# Designing a minibinder for a Fis-like protein

The target is a putative Fis-like DNA-binding protein from Nitrospinota.

Target sequence: MDRTSKDIRTFLEKWLHKSVKQYVSSMDGNEKGDLYDLLVLGLEKPLLEMVLEETNGNQTKAANILGINRNTLRKKIHEHGIQCKVKV

Starting binder: SSVVERRIDAVFRALERAAAAYPEFLRRARRLRARYRELRRRGLSAFEAMVALDRRMDELQEAVDRSGVPRRVKRGVRRNLAKLRGLSMFQ

Here is the predicted structure of the unmutated complex.
């Protein structure tokens, strides 16, 4: 067993696990939760920013890489307040 | 501001609402929000700010869990602290 691998996985995985465990322990009966949407929302902004950076702000290329249509990407960019700048 | 930042703010408000009937816990929830905003103003990312607040969040949850407040309040505090950690993770 690789102890170093477990340790490296540790801070972010432990943080996420703590969040998920705490959330699950807060659930009561059959109430509907929002954990999936919560985590997807948090991940979505940096994902879009990174792909837009790698495509130099080319939204068509970014949308193709992401597997979503351009209008969907444009809406998400607006919702997240992402600035699409071309390098000088 | 972004939808994620608006959502984080909404979660802090929900935390305060969960504790609203209990002045000591409400005060601590308000101090968490105030400290978060101060750290963000100083330039920390949302994640860095939540990491800096992690101990305080644990202390609030423990204090609420030990108290005689209704189960609904304990769950509400726990739920919203969990959301703060999850939402901030990639910010």
């Amino acid at each position: 067993m690789d102890r170093t691998s477990k340790d490296i996985r540790t801070f972010l995985e432990k943080w996420l696990h703590k969040s998920v465990k705490q959330y699950v322990s807060s659930m009561d009966g059959n109430e509907k939760g929002d954990l999936y949407d919560l985590l997807v929302l948090g991940l979505e902004k940096p994902l879009l920013e990174m792909v837009l950076e790698e495509t130099n702000g080319n939204q068509t290329k970014a949308a193709n890489i992401l597997g979503i249509n351009r209008n969907t990407l444009r809406k998400k960019i607006h919702e997240h307040g992402i600035q699409c700048k071309v390098k000088v | 501001s972004s939808v994620v930042e608006r959502r984080i703010d909404a979660v802090f408000r929900a935390l305060e609402r969960a504790a609203a009937a209990y002045p000591e816990f409400l005060r601590r929830a308000r101090r968490l929000r105030a400290r978060y905003r101060e750290l963000r103003r100083r330039g920390l990312s949302a994640f860095e700010a939540m990491v800096a607040l992690d101990r305080r969040m644990d202390e609030l949850q423990e204090a609420v869990d030990r108290s005689g407040v209704p189960r609904r309040v304990k769950r509400g505090v726990r739920r919203n602290l969990a959301k703060l950690r999850g939402l901030s993770m990639f910010q």

All structures and binding effects here are computed estimates that only experiments could confirm.

## Helix 4 and its surroundings

How would you sum up the effect of R78Q on binding?

Result: Reduced binding is predicted. Arg78, on the binder's helix 4, lies against the target's Gln22, Ser25 and Ser26 and hydrogen-bonds to the Ser25 backbone. Glutamine touches only Ser26, so the smaller footprint may explain the loss. The starting design remains the incumbent, the best so far.

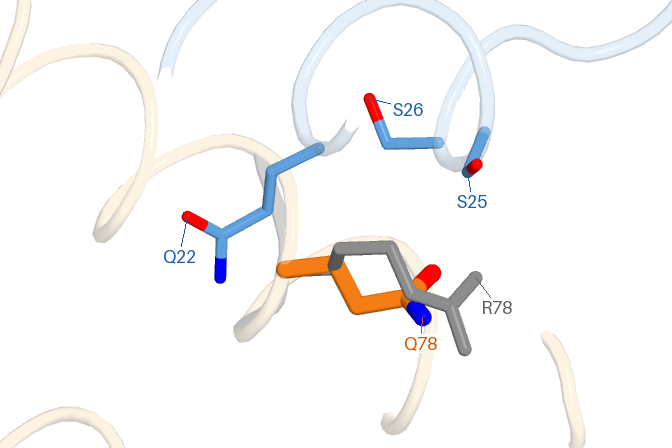
R78Q beside target Gln22, Ser25 and Ser26, with the old side chain gray, the new one orange and target residues blue. Here and below, any dashes link polar atoms that lie close in one sampled model; the text counts only contacts that most of the models share.

Gain, loss or no change from G86L?

Result: A predicted gain. Gly86, also on helix 4, offers only a backbone hydrogen bond to target Ser19. Leucine gives that up, and binder Ala82 loses its own bond to Ser19, but the new side chain nestles against the target's Ser19, Tyr23, Leu35 and Leu39. It probably fills a greasy hollow that glycine leaves empty. This variant becomes the incumbent.

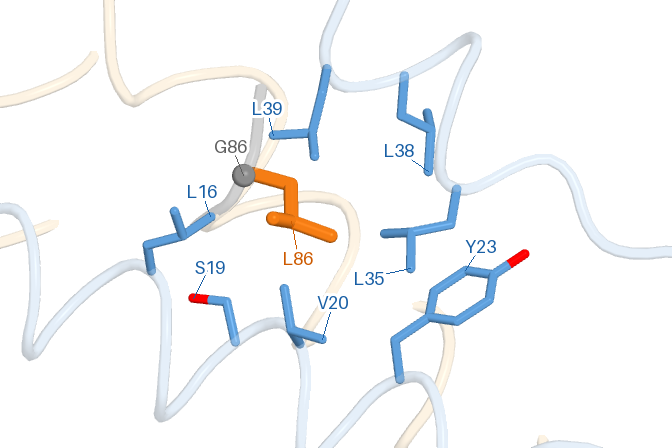
G86L among target Leu16, Ser19, Val20, Tyr23, Leu35, Leu38 and Leu39.

Is Q61V+R79M+K83V better, worse or a tie?

Result: Far worse, by prediction. On helix 3, Val61 hardly reaches target Gln22, to which Gln61 hydrogen-bonds. On helix 4, Met79 and Val83 still pack against the target but surrender salt bridges to its Glu31 and Asp34, respectively. Binder Val3 also loses hold of target Glu79 and His80. Stripping out polar partners plausibly hurts, though no single edit can be blamed.

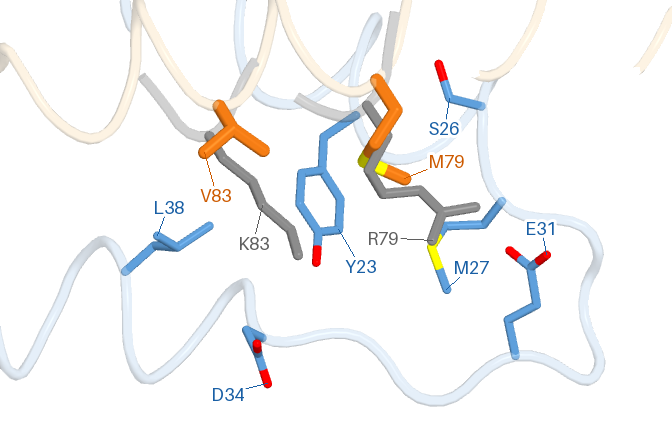
R79M and K83V near target Tyr23, Ser26, Met27, Glu31, Asp34 and Leu38.

Is R75K likely to make the binder stickier?

Result: No, binding is likely unchanged. Arg75, on helix 4, rests on target Ser26. Lysine does the same and adds a salt bridge to target Asp28. An ion pair at the rim may earn little because water competes for both charges. The incumbent stays.

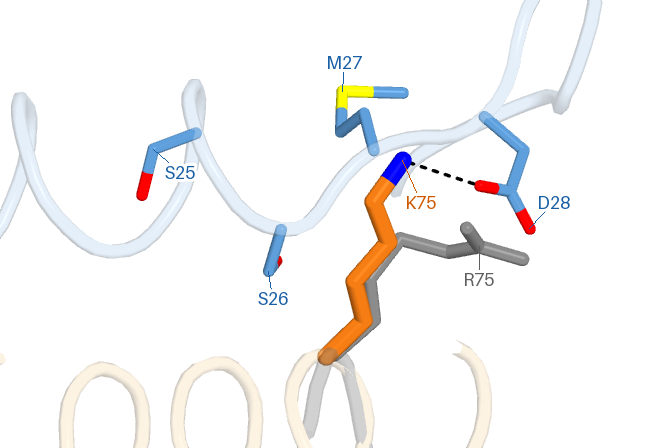
R75K beside target Ser25, Ser26, Met27 and Asp28.

If R79F were built, would it beat the incumbent?

Result: Probably not; it is expected to fall short. Binder Arg79 packs against target Tyr23 and Ser26, hydrogen-bonds to both the side chain and backbone of Ser26, and pairs with Glu31. Phenylalanine keeps the packing and adds target Met27, but its ring cannot replace those polar links, which seem to matter here. Binder Val3 again loses its contacts with target Glu79 and His80.

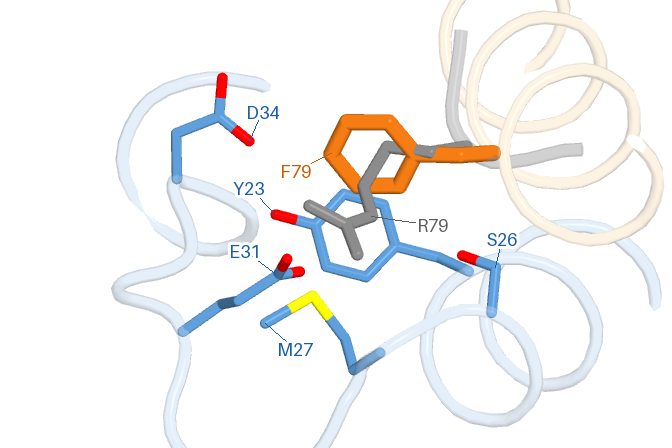
R79F with target Tyr23, Ser26, Met27, Glu31 and Asp34.

## The hydrophobic centre

What does L86F do to binding?

Result: Binding is predicted to be essentially unaltered. The ring keeps target Leu35 and Leu39, and trades Ser19 and Tyr23 for Leu16, Val20 and Leu38. Nearby contacts shuffle: binder Phe90 gains target Leu39, while binder Leu87 and Met89 lose Leu38 and Leu12. The hollow appears to accept either hydrophobic shape, and leucine stays.

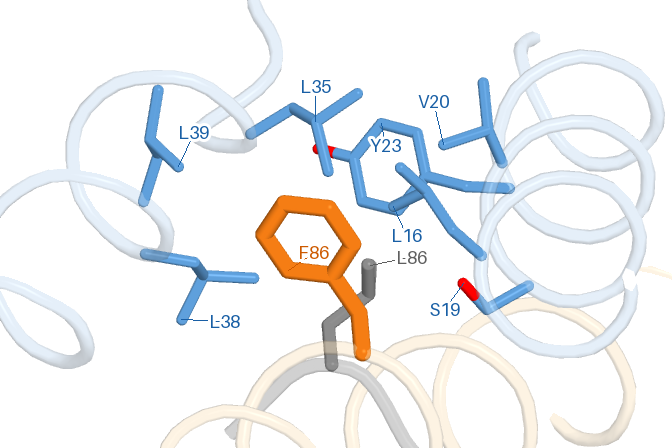
L86F amid target Leu16, Ser19, Val20, Tyr23, Leu35, Leu38 and Leu39.

Does L86Q bring a gain, a loss or no change?

Result: A large predicted loss. The variant cannot be placed reliably on the target, so there are no new contacts to read. Glutamine is near leucine in size, which points to polarity as the likely trouble: an amide buried beside target Leu35 and Leu39 would shed water with little in return.

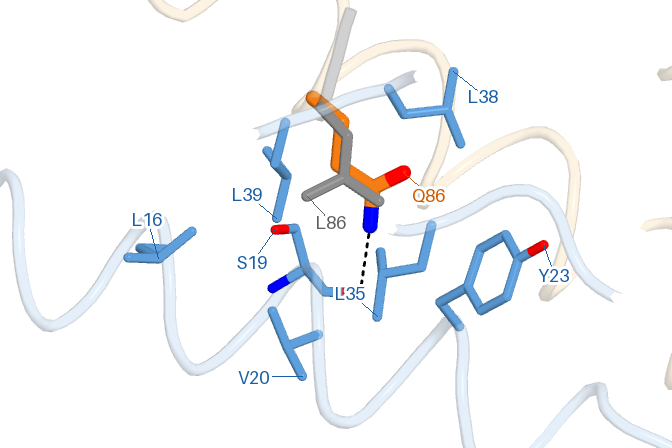
L86Q with target Leu16, Ser19, Val20, Tyr23, Leu35, Leu38 and Leu39.

Which tag fits M89Y: better, worse or tie?

Result: Worse, as modelled. Met89, near the end of helix 4, sits against target Leu12, Trp15 and Leu16, and tyrosine touches the same residues. The contacts alone do not explain the drop. Perhaps flexible methionine fits this patch more comfortably than a rigid ring.

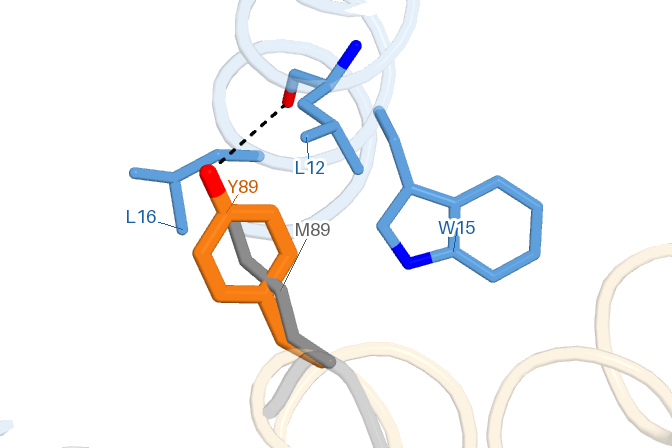
M89Y against target Leu12, Trp15 and Leu16.

## Helix 1 and the flanks of the interface

Should we expect V3I+K83R+L87I to make the binder stickier?

Result: Yes, likely stickier. On helix 1, Ile3 keeps valine's contacts with target Glu79 and His80, including the backbone hydrogen bond to Glu79, and also reaches Leu41. On helix 4, Ile87 likewise adds target Leu41 to its contact with Leu38. Arg83 preserves lysine's packing on target Tyr23 and Leu38 and its salt bridge to Asp34.

Fuller cover of Leu41 is a plausible cause, but the credit belongs to the set. All three edits enter the incumbent.

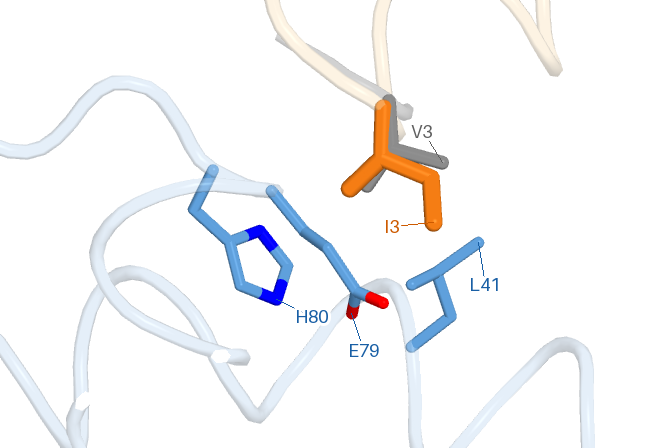
V3I beside target Leu41, Glu79 and His80.

Suppose we built V4A+R78K+L86F: would it outdo the incumbent?

Result: Probably not; it is predicted to fall far short. Ala4, on helix 1, loses valine's contact with target Leu41. Lys78 keeps target Ser25 and Ser26 but not Gln22, and Phe86 again exchanges Tyr23 for Leu16, Val20 and Leu38. Binder Ile3 loses both Leu41 and its hydrogen bond to target Glu79, and binder Ser2 leaves His80.

L86F alone was a tie in an earlier background, so suspicion falls on the other edits or on the combination.

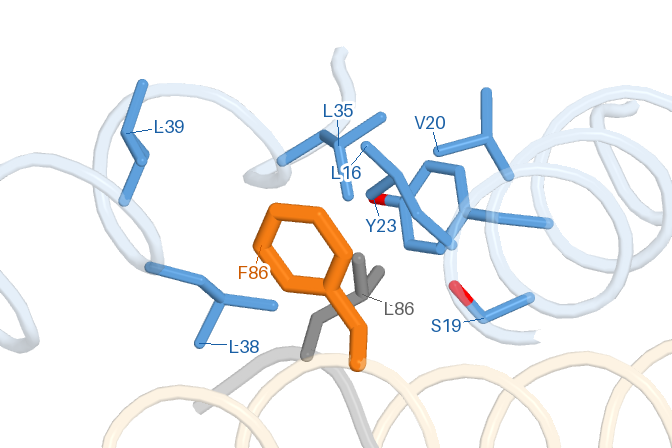
L86F surrounded by target Leu16, Ser19, Val20, Tyr23, Leu35, Leu38 and Leu39.

How would you describe the consequence of R78V?

Result: Little change in predicted binding. Valine lets go of target Ser25 but still touches Gln22 and Ser26, and in this incumbent Arg78 has no hydrogen bond to lose. Evidently the positive charge is dispensable. Contact with Gln22, which Gln78 and Lys78 both lack, may count for more, although the backgrounds differ. Arg78 stays.

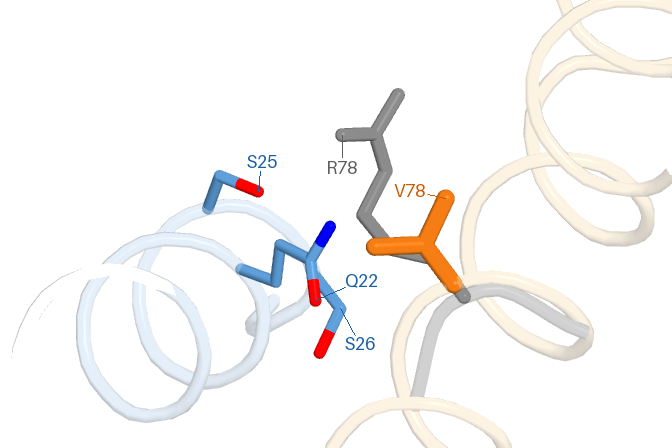
R78V next to target Gln22, Ser25 and Ser26.

Gain, loss or no change from F47Y+R75F+R79T?

Result: A large computed loss, with no trustworthy binding pose. In the incumbent, Phe47 on helix 3 lies against target Phe11, Leu12 and Trp15, Arg75 touches Ser26, and Arg79 bonds to Ser26 and Glu31. The variant adds a hydroxyl at a greasy patch and removes both arginines. Losing Arg79 fits the R79F outcome, but the effects cannot be separated.

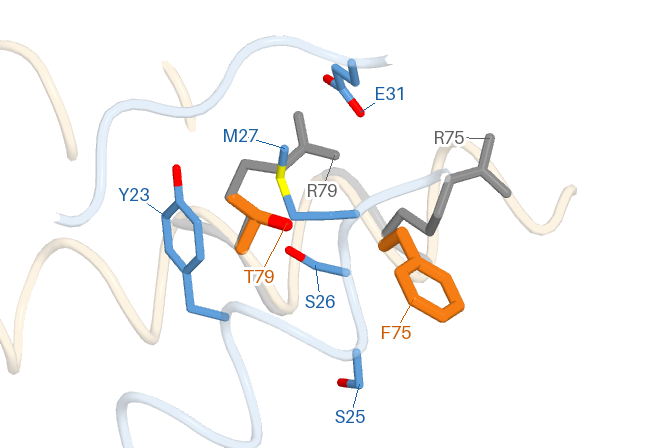
R79T and R75F, laid onto the incumbent's pose, near target Tyr23, Ser25, Ser26, Met27 and Glu31.

Would you call R7T better, worse or a tie?

Result: Better, by prediction. Arg7, on helix 1, forms salt bridges with target Asp34 and Asp37 and touches Leu38 and Leu41. Threonine retains only Leu41, while binder Gln61 gains packing on target Gln22. These contacts do not readily explain an improvement. One possibility is that binder Arg83 already serves Asp34, making another long, charged side chain there more costly than useful. This variant becomes the incumbent.

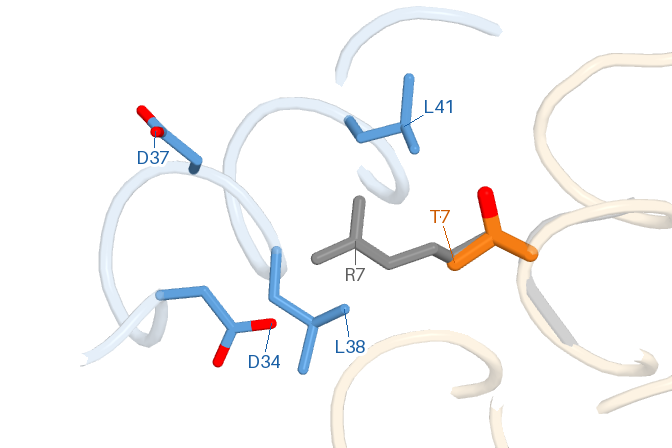
R7T near target Asp34, Asp37, Leu38 and Leu41.

## Around the rim

Is R78M likely to give a stickier binder?

Result: No, binding is likely unchanged. Methionine covers target Gln22, Ser25 and Ser26 just as arginine does, though binder Gln61 loses its packing on Gln22. As with valine, an uncharged side chain that reaches Gln22 seems sufficient. The incumbent holds.

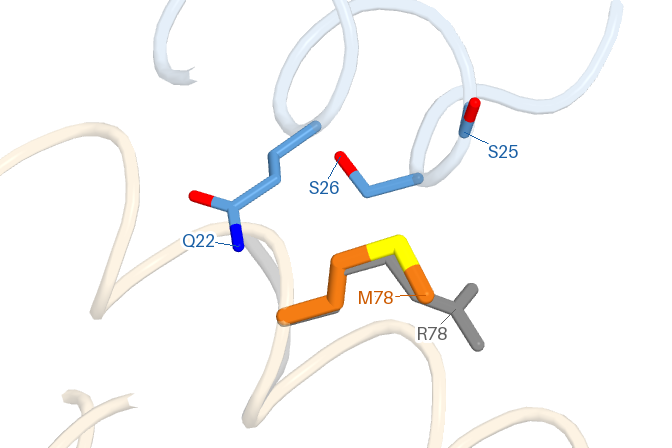
R78M alongside target Gln22, Ser25 and Ser26.

Would R75T+M89F+F90Y, if made, bind better than the incumbent?

Result: Probably not; it is expected to bind less well. Each new residue keeps its predecessor's partners on the target: Thr75 touches Ser26, Phe89 touches Leu12, Trp15 and Leu16, and Tyr90, in the binder's tail, touches Gly42 and Leu43. The contacts therefore leave the decline unexplained. A ring at position 89 echoes M89Y, but this variant does not isolate it.

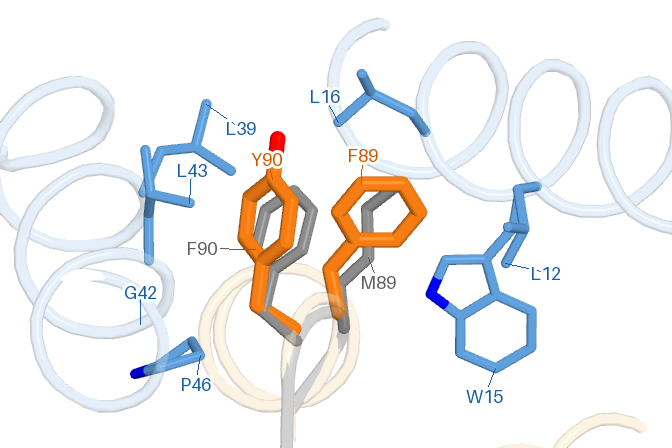
M89F and F90Y with target Leu12, Trp15, Leu16, Leu39, Gly42, Leu43 and Pro46.

What is the upshot of R6K for binding?

Result: Predicted binding is about the same. Arg6, on helix 1, only grazes target Glu79, and lysine makes no lasting contact with the target. Swapping one positive residue for another at the fringe would be expected to matter little. Arg6 stays.

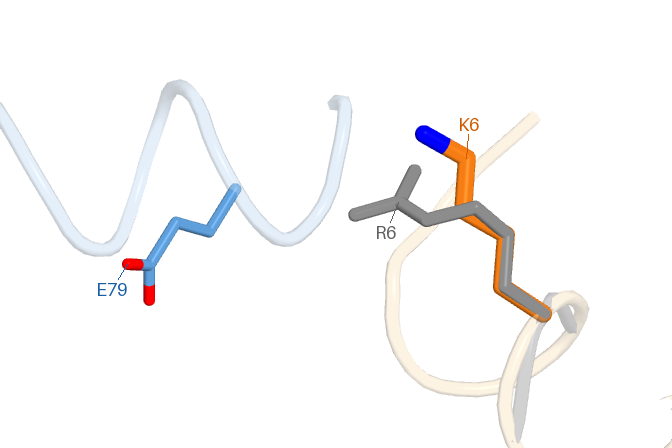
R6K near target Glu79.

Is Q61L a gain, a loss or no change?

Result: No appreciable change is predicted. Leucine still leans on target Gln22 but cannot hydrogen-bond to it as Gln61 does. Binder Arg78 meanwhile picks up hydrogen bonds to target Gln22 and Ser25, which may compensate. The edit is not carried forward.

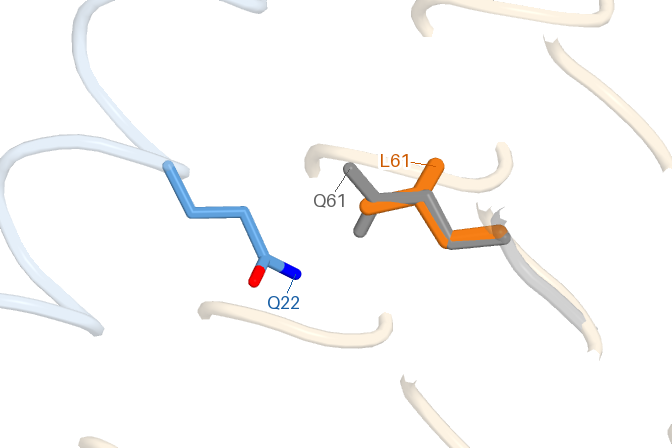
Q61L beside target Gln22.

## The interface as a whole

The best design carries V3I+R7T+K83R+G86L+L87I. It is predicted to bind far better than the starting design, with a confidently modelled interface.

Final binder: SSIVERTIDAVFRALERAAAAYPEFLRRARRLRARYRELRRRGLSAFEAMVALDRRMDELQEAVDRSGVPRRVKRGVRRNLARLRLISMFQ

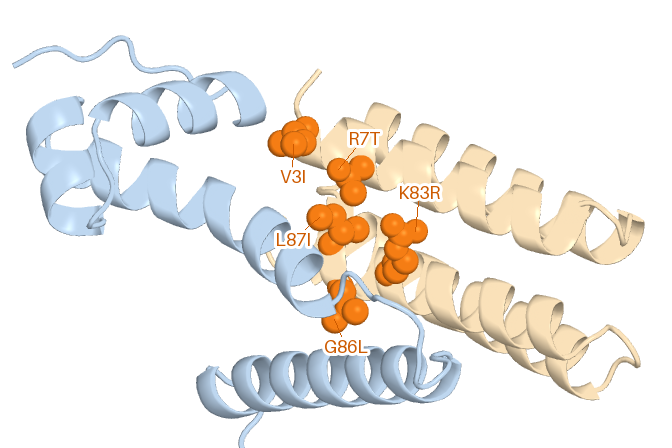
The final complex, with the target pale blue, the binder pale orange and side chains that differ from the start as orange spheres.

What does this target want from a binder? The predictions favor a well-filled hydrophobic centre. Binder position 86 should put leucine or phenylalanine against target Leu35 and Leu39; glycine does less well and glutamine far worse. Methionine is preferred to tyrosine at 89, where it joins binder Phe47, Met50 and Val51 around target Trp15. Target Leu41 is covered by binder Ile3, Val4, Thr7 and Ile87, although only position 7 was tested alone.

Around that centre, the predictions favor selected polar partners. Keep binder Arg79 for target Ser26 and Glu31, and probably a positive residue at 83 for Asp34. The salt bridges from binder Asp54 and Asp58 to target Lys18 persist but are untested. Position 78 accepts arginine, valine or methionine, all of which reach target Gln22. Lysine is tolerated at 6 and 75, as is leucine at 61.

The predictions argue against a polar residue at 86, a ring at 79 or 89, and combinations that loosen helix 1 from target Glu79 and His80. Nor do they reward salt bridges for their own sake: adding one at position 75 brings no predicted gain, and threonine at position 7 is favored over an arginine that pairs with the target's aspartates.